The binder covered a mostly helical face of an anti-sigma factor antagonist from Actinophytocola sp. This surface combined small and aliphatic side chains with a scattering of polar and charged ones.

Target sequence: MTVEMSELKGRTLGPGVDDVLVVRVTDEVDVKTAPNLQQALDETLDRMTGGCVVVDLTDVAFFGSPGLAVLANAAAKADQQSCQLRIVVGVNPIVRRSIEVTGLDQVLVLCVNVVEAATL

Starting design, an 89-residue minibinder: MSMSIFERLREIIREMKETAKTMGLGDLEFFLAFLNHVFQAFYGNSKDHDGTDFYYDEEEFEKFEEEYEELREVFKERIREIRRRRRRR

In silico complex, binder last:
Amino acid sequence: MTVEMSELKGRTLGPGVDDVLVVRVTDEVDVKTAPNLQQALDETLDRMTGGCVVVDLTDVAFFGSPGLAVLANAAAKADQQSCQLRIVVGVNPIVRRSIEVTGLDQVLVLCVNVVEAATL
Amino acid sequence: MSMSIFERLREIIREMKETAKTMGLGDLEFFLAFLNHVFQAFYGNSKDHDGTDFYYDEEEFEKFEEEYEELREVFKERIREIRRRRRRR
Repeated sequence: MTVEMSELKGRTLGPGVDDVLVVRVTDEVDVKTAPNLQQALDETLDRMTGGCVVVDLTDVAFFGSPGLAVLANAAAKADQQSCQLRIVVGVNPIVRRSIEVTGLDQVLVLCVNVVEAATL
Repeated sequence: MSMSIFERLREIIREMKETAKTMGLGDLEFFLAFLNHVFQAFYGNSKDHDGTDFYYDEEEFEKFEEEYEELREVFKERIREIRRRRRRR
């Protein structure tokens, strides 16, 4: 599992668009790697006072139940900090199916790409 | 209309109590594992500070915990029922 953090300047996305922090995740999120994802999201959210964090899962090859629990926890943490959390799944059927089975599509803000996530 | 994360999760839990009767074994086991991981993640975060400060409203977390345990037992019973039926095949 690889996790990369970056900042996307709002002015490159359009007028009136705020800056966002993007956490891009690749490869497998399972019981062995979910703690690393948890840590990365905690660190990213701890840097925020308001604003928006985008978790990009487009290139995730496997996304198990511990990964979903990490997303649910991150959503709760973001809510407490008045930070927006958006999840980019693109057309990834593995991540989409996992979210649908748990009903988390009713909890998480799902987007098809980072531009949509940043401009909601 | 904005709802807290615990209110949203409790709604999911209530819906899943009704759909447990129609879920396949694989989906039941996946969702039970998910609930276990969710509970452990939230419980751990509620103990981050000196033990008196929680990330979440304590009363809402207690309501979630109660409903989570209830659903967990419903799912376990459903899994046992499916496995009993499969042994007769």

The binder's first helix lay against the target near Gly103 and Val107. Its second ran past target Val101, Ser65, Ala69 and Asn73, and a binder loop reached target Gln80. All structures and outcomes here were computed, with each verdict drawn from a predicted interface rather than a laboratory measurement. Replacements are always in the binder, and each step was made on, and compared with, the running best.

## Step 1: position 16

Met16Lys was predicted to improve binding greatly and was carried forward. In the first helix, methionine had only grazed target Val101, Thr102 and Gly103, whereas lysine hydrogen-bonded to the backbone of Val101. Carbonyls at the end of a helix often lack partners, which probably made this spot suit a long, positively charged donor.

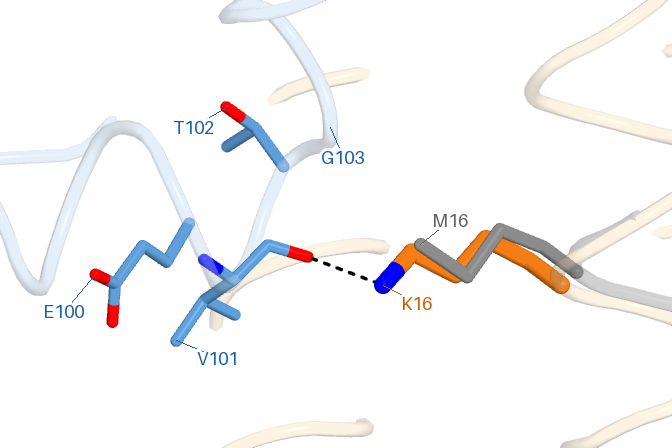
Met16Lys beside target Val101, Thr102 and Gly103, with the old side chain gray, the new one orange and target residues blue. Here and below, any dashes link polar atoms that lie close in one sampled model; the text follows the consensus of the predictions, so the two can differ.

## Step 2: positions 30 and 54

Phe30Thr/Phe54Asn lowered predicted affinity and was dropped. Phe30, in the second helix, had spread over target Gly64, Ser65, Ser98, Val101 and Thr102; threonine kept only Val101 and a backbone hydrogen bond to Ser65. In the loop, Asn54 lost the phenylalanine's contact with target Lys77. Either loss of aromatic packing could have been responsible.

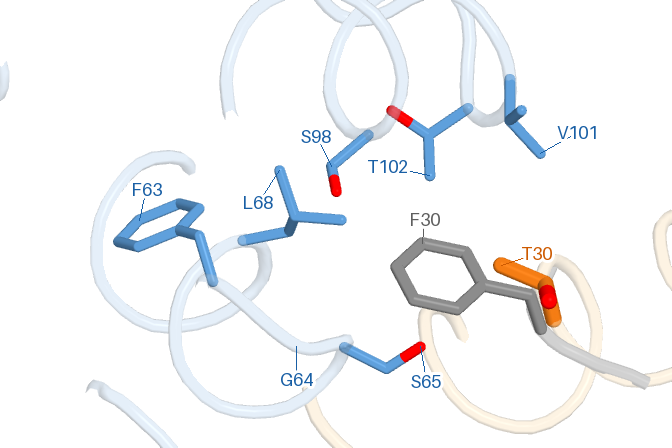
Phe30Thr near target Gly64, Ser65, Ser98, Val101 and Thr102.

## Step 3: positions 12 and 27

Ile12His/Asp27Met was predicted to impair binding severely and was discarded. The complex could not be modelled reliably, so the new contacts were unknown. Ile12 had sat lightly against the target around Gly103, and Asp27 had formed a salt bridge with target Arg97, which methionine cannot make. That loss, or a poor fit of the polar histidine ring, may have contributed.

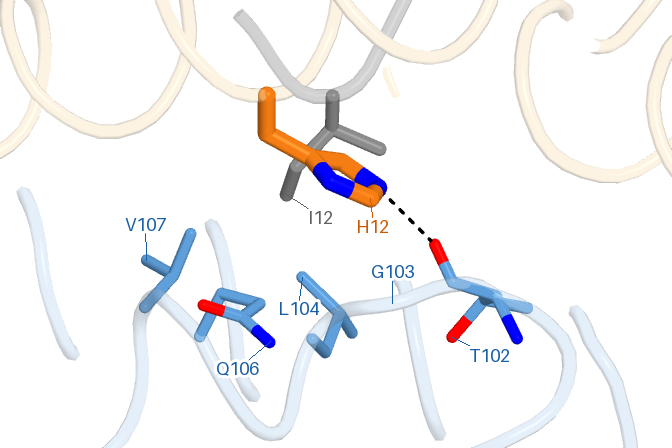
Ile12His near target Gly103, Leu104 and Gln106.

## Step 4: positions 34 and 56

With Phe34Val/Tyr56Ser, predicted affinity was far lower, and the running best stood. Phe34, in the second helix, had rested on target Leu68, Ala69, Thr102 and Leu104. Valine touched Ser65 but no longer reached Ala69 or Leu104. Neither residue at loop position 56 held a persistent target contact, so an underfilled hydrophobic patch was the likelier, though unisolated, cause.

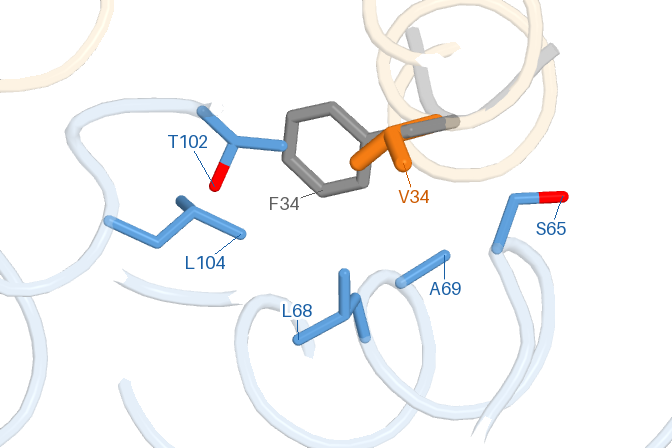
Phe34Val with target Leu68, Ala69, Thr102 and Leu104.

## Step 5: positions 9 and 30

Leu9Asn/Phe30Tyr was predicted to diminish binding sharply and was not kept. No dependable binding arrangement emerged. Leu9, in the first helix, had brushed target Leu104, while Phe30 had covered the patch between target Gly64 and Thr102. Both replacements added polar groups that can be costly to bury, and this step could not separate them.

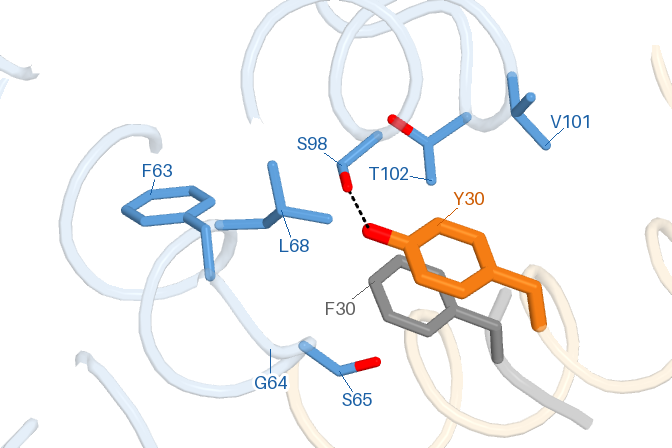
Phe30Tyr near target Gly64, Ser65, Val101 and Thr102.

## Step 6: positions 5 and 15

Ile5Ala/Glu15Lys was predicted to boost binding, and both replacements entered the running best. Ile5 had leaned on target Ala76 and Val107; alanine instead met Ala75 and made a backbone hydrogen bond to Asp79. Lys15 gave up the glutamate's hydrogen bond to target Gln106. Elsewhere, binder Arg8 gained a hydrogen bond to the backbone of target Val107, and Ile12 settled against target Leu104. The smaller residue may have let the first helix seat better, although neither replacement was tested alone.

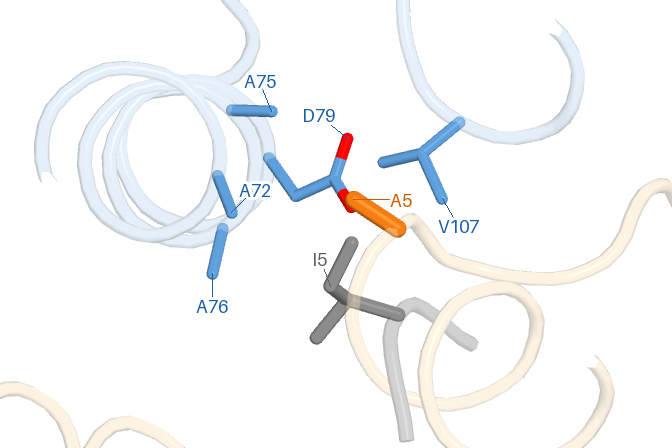
Ile5Ala beside target Ala75, Ala76, Asp79 and Val107.

## Step 7: positions 31 and 34

Phe31Met/Phe34Asn gave much lower predicted affinity and was set aside. The binder's placement became too uncertain to assign contacts. Both phenylalanines had touched target Thr102, and Phe34 had also covered Leu68, Ala69 and Leu104. A small polar amide was probably a poor match for those leucines, but Met31 may have shared the cost.

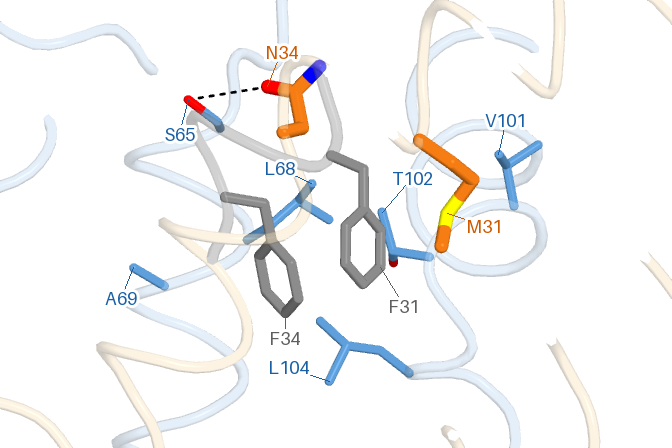
Phe31Met/Phe34Asn near target Leu68, Ala69, Thr102 and Leu104.

## Step 8: positions 42 and 55

Phe42Lys/Tyr55Gln was predicted to impair binding heavily, leaving the running best unchanged. Phe42, in the second helix, had lain across target Ala72, Asn73 and Ala76. Tyr55, in the loop, had contacted target Lys77 and Gln80, with a backbone hydrogen bond to the latter. Lysine merely skimmed Asn73 and glutamine Gln80, and binder Asn45 lost its hydrogen bond to Asn73. Flexible polar chains apparently could not stand in for both rings.

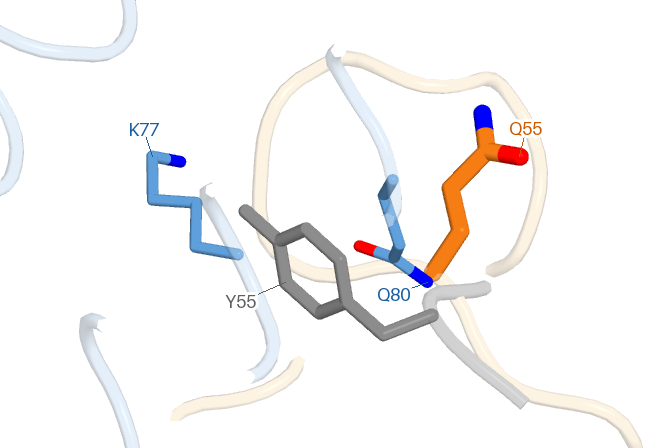
Tyr55Gln beside target Lys77 and Gln80.

## Step 9: position 38

Val38Phe was predicted to diminish binding and was dropped. In the second helix, valine had touched target Ala69; phenylalanine also reached Ala72 and Asn73, with a backbone hydrogen bond to Asn73. However, binder Ala41 lost Asn73, Phe42 lost Ala72, and Arg8 lost its bond to target Val107. The larger ring seemed to gain contacts by displacing its neighbors.

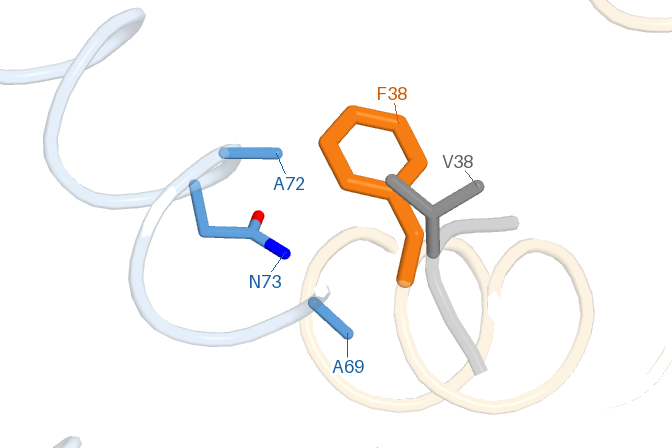
Val38Phe with target Ala69, Ala72 and Asn73.

## Step 10: positions 38 and 55

For Val38Ile/Tyr55Lys, predicted affinity was lower, and neither replacement was retained. Isoleucine touched target Ala69 as valine had. Lys55 preserved the backbone hydrogen bond to target Gln80, but traded the ring's packing for a positive charge near target Lys77. Repulsion was a plausible cause, though the extra bulk of Ile38 could not be excluded.

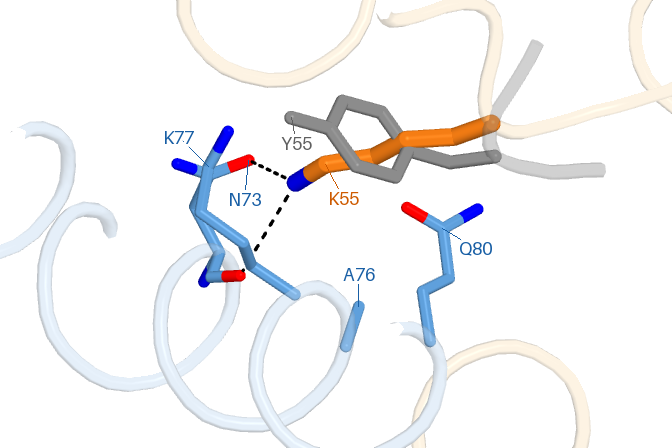
Tyr55Lys near target Lys77 and Gln80.

## Step 11: position 42

Phe42Ile was predicted to impair binding and was discarded. Isoleucine made no lasting target contact where the ring had covered Ala72, Asn73 and Ala76. Binder Ala41 and Asn45 also lost hold of Asn73, and Arg8 its bond to target Val107, as in step 8. The site appeared to need the ring's reach and flat face as well as hydrophobicity.

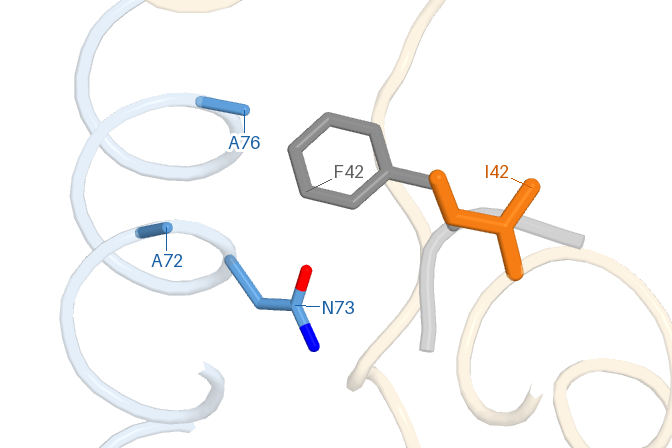
Phe42Ile beside target Ala72, Asn73 and Ala76.

## Step 12: position 5

Ala5Val lowered predicted affinity, so alanine stayed. Valine kept target Ala75 and added Ala76 and Val107, but lost the backbone hydrogen bond to Asp79. Binder Arg8 also lost its bonds to the backbone of target Gln106 and Val107. As with the original isoleucine, a branched side chain here may have pushed the first helix out of its preferred position.

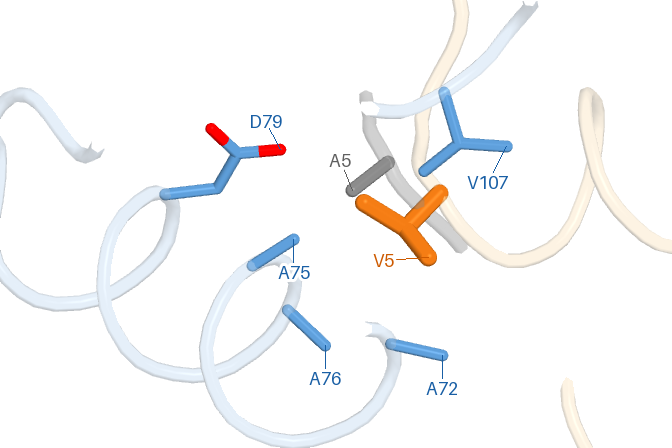
Ala5Val near target Ala75, Ala76, Asp79 and Val107.

## Step 13: positions 12 and 41

Ile12Val/Ala41Ile was predicted to improve binding and became the running best. Val12 retained target Gly103 and Gln106 while releasing Leu104. In the second helix, Ala41 had touched only target Asn73, whereas isoleucine extended to Gln38, Ala69 and Val70 as well. Filling that partly hydrophobic space was the more evident explanation, but the contribution of Val12 was not separated.

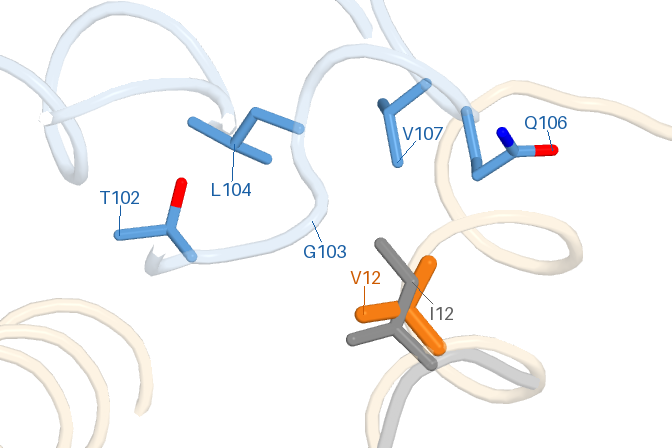
Ile12Val beside target Gly103, Leu104 and Gln106.

## Step 14: positions 33 and 55

Ala33Asn/Tyr55His left predicted affinity about the same and was not adopted. Asn33, in the second helix, hydrogen-bonded to target Ser65, which alanine had hardly reached, but binder His37 lost its contact there. His55 only grazed target Gln80, without the tyrosine's packing or backbone hydrogen bond. Gains and losses may have cancelled.

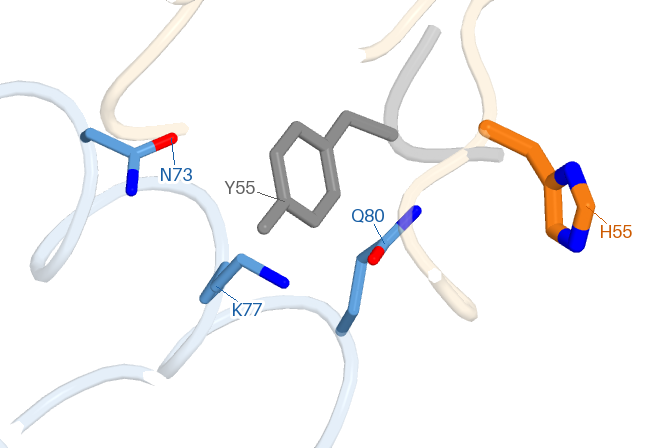
Tyr55His near target Lys77 and Gln80.

## Step 15: positions 27 and 34

Asp27Phe/Phe34Leu was predicted to diminish binding greatly and was dropped. Phe27 lay against target Val101 and Thr102 but gave up the salt bridge to Arg97, and binder Phe30 slipped off target Gly64 and Ser98. Leu34 touched the same target residues as phenylalanine had. The missing charge pair offered an explanation consistent with step 3, though leucine may also have filled its site less completely.

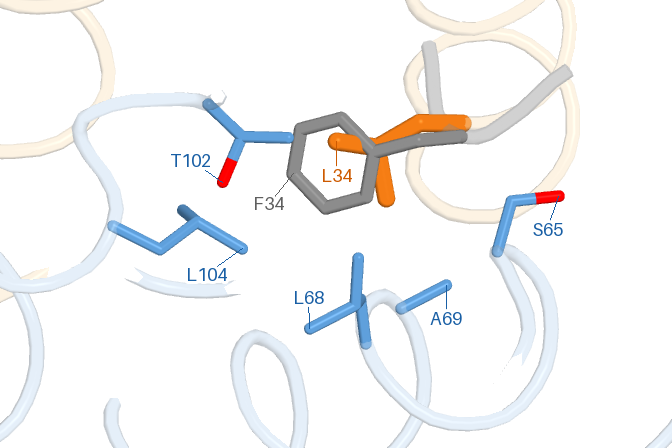
Phe34Leu with target Leu68, Ala69, Thr102 and Leu104.

## Step 16: positions 5 and 34

After Ala5Gly/Phe34Ser, predicted affinity was far lower, and the running best remained. The complex was too uncertain to interpret. Serine was probably too small and polar to replace Phe34 over target Leu68 and Leu104. Glycine removed the methyl group beside target Ala75 and could also have loosened the first helix.

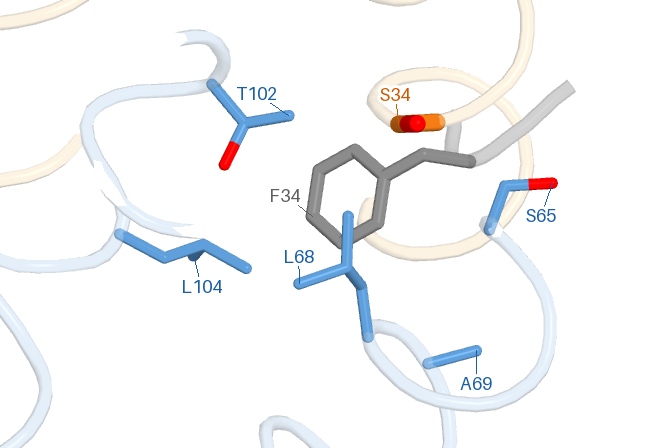
Phe34Ser near target Leu68, Ala69, Thr102 and Leu104.

## Step 17: position 9

Leu9Asn was predicted to impair binding severely and was not kept. Leucine had rested on target Val107; asparagine instead hydrogen-bonded to the backbone of Ala72, while binder Arg8 and Val12 lost interactions with target Gln106. The new bond apparently could not compensate for the lost hydrophobic packing. Asn9 might therefore have accounted for step 5, leaving the effect of Tyr30 unresolved.

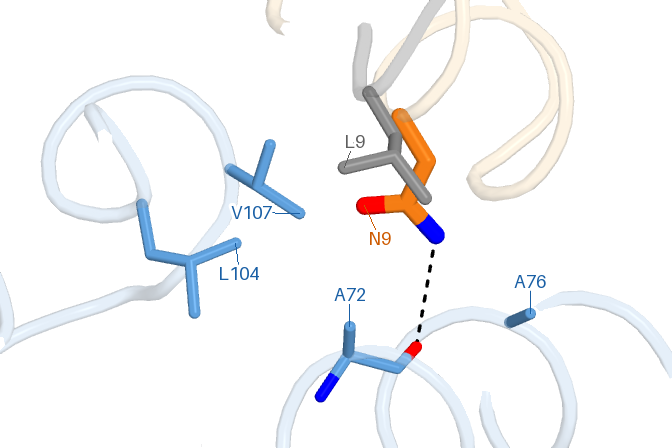
Leu9Asn beside target Ala72, Leu104 and Val107.

## Overall design and target preferences

The best design came from step 13 and carried Ile5Ala/Ile12Val/Glu15Lys/Met16Lys/Ala41Ile. Its interface was modelled with confidence, and its predicted affinity was far higher than that of the starting design.

Final sequence: MSMSAFERLREVIRKKKETAKTMGLGDLEFFLAFLNHVFQIFYGNSKDHDGTDFYYDEEEFEKFEEEYEELREVFKERIREIRRRRRRR

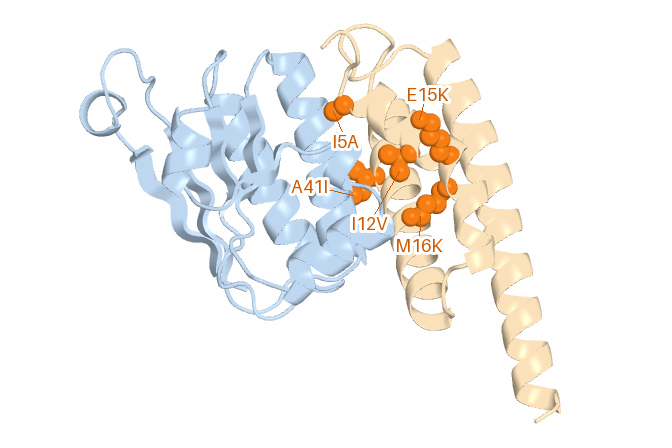
The whole final complex, with the target pale blue, the binder pale orange and side chains that differ from the start as orange spheres.

The predictions favored a hydrophobic center with well-placed polar anchors. Single replacements gave the clearest evidence: lysine at binder position 16 to reach the target's Val101 backbone, leucine at 9 against Val107, and phenylalanine at 42 over Ala72 and Ala76. They also favored compact residues in tight places, with alanine over valine at 5 and valine over phenylalanine at 38.

Paired replacements suggested, less directly, keeping phenylalanine at binder positions 30 and 34 over the target's Gly64 to Leu68 and Thr102 region, aspartate at 27 opposite Arg97, isoleucine at 41 near Val70, and tyrosine at 55 against Gln80. The predictions disfavored polar substitutes in the hydrophobic center, probably a positive charge beside target Lys77, and added bulk that won contacts at its neighbors' expense.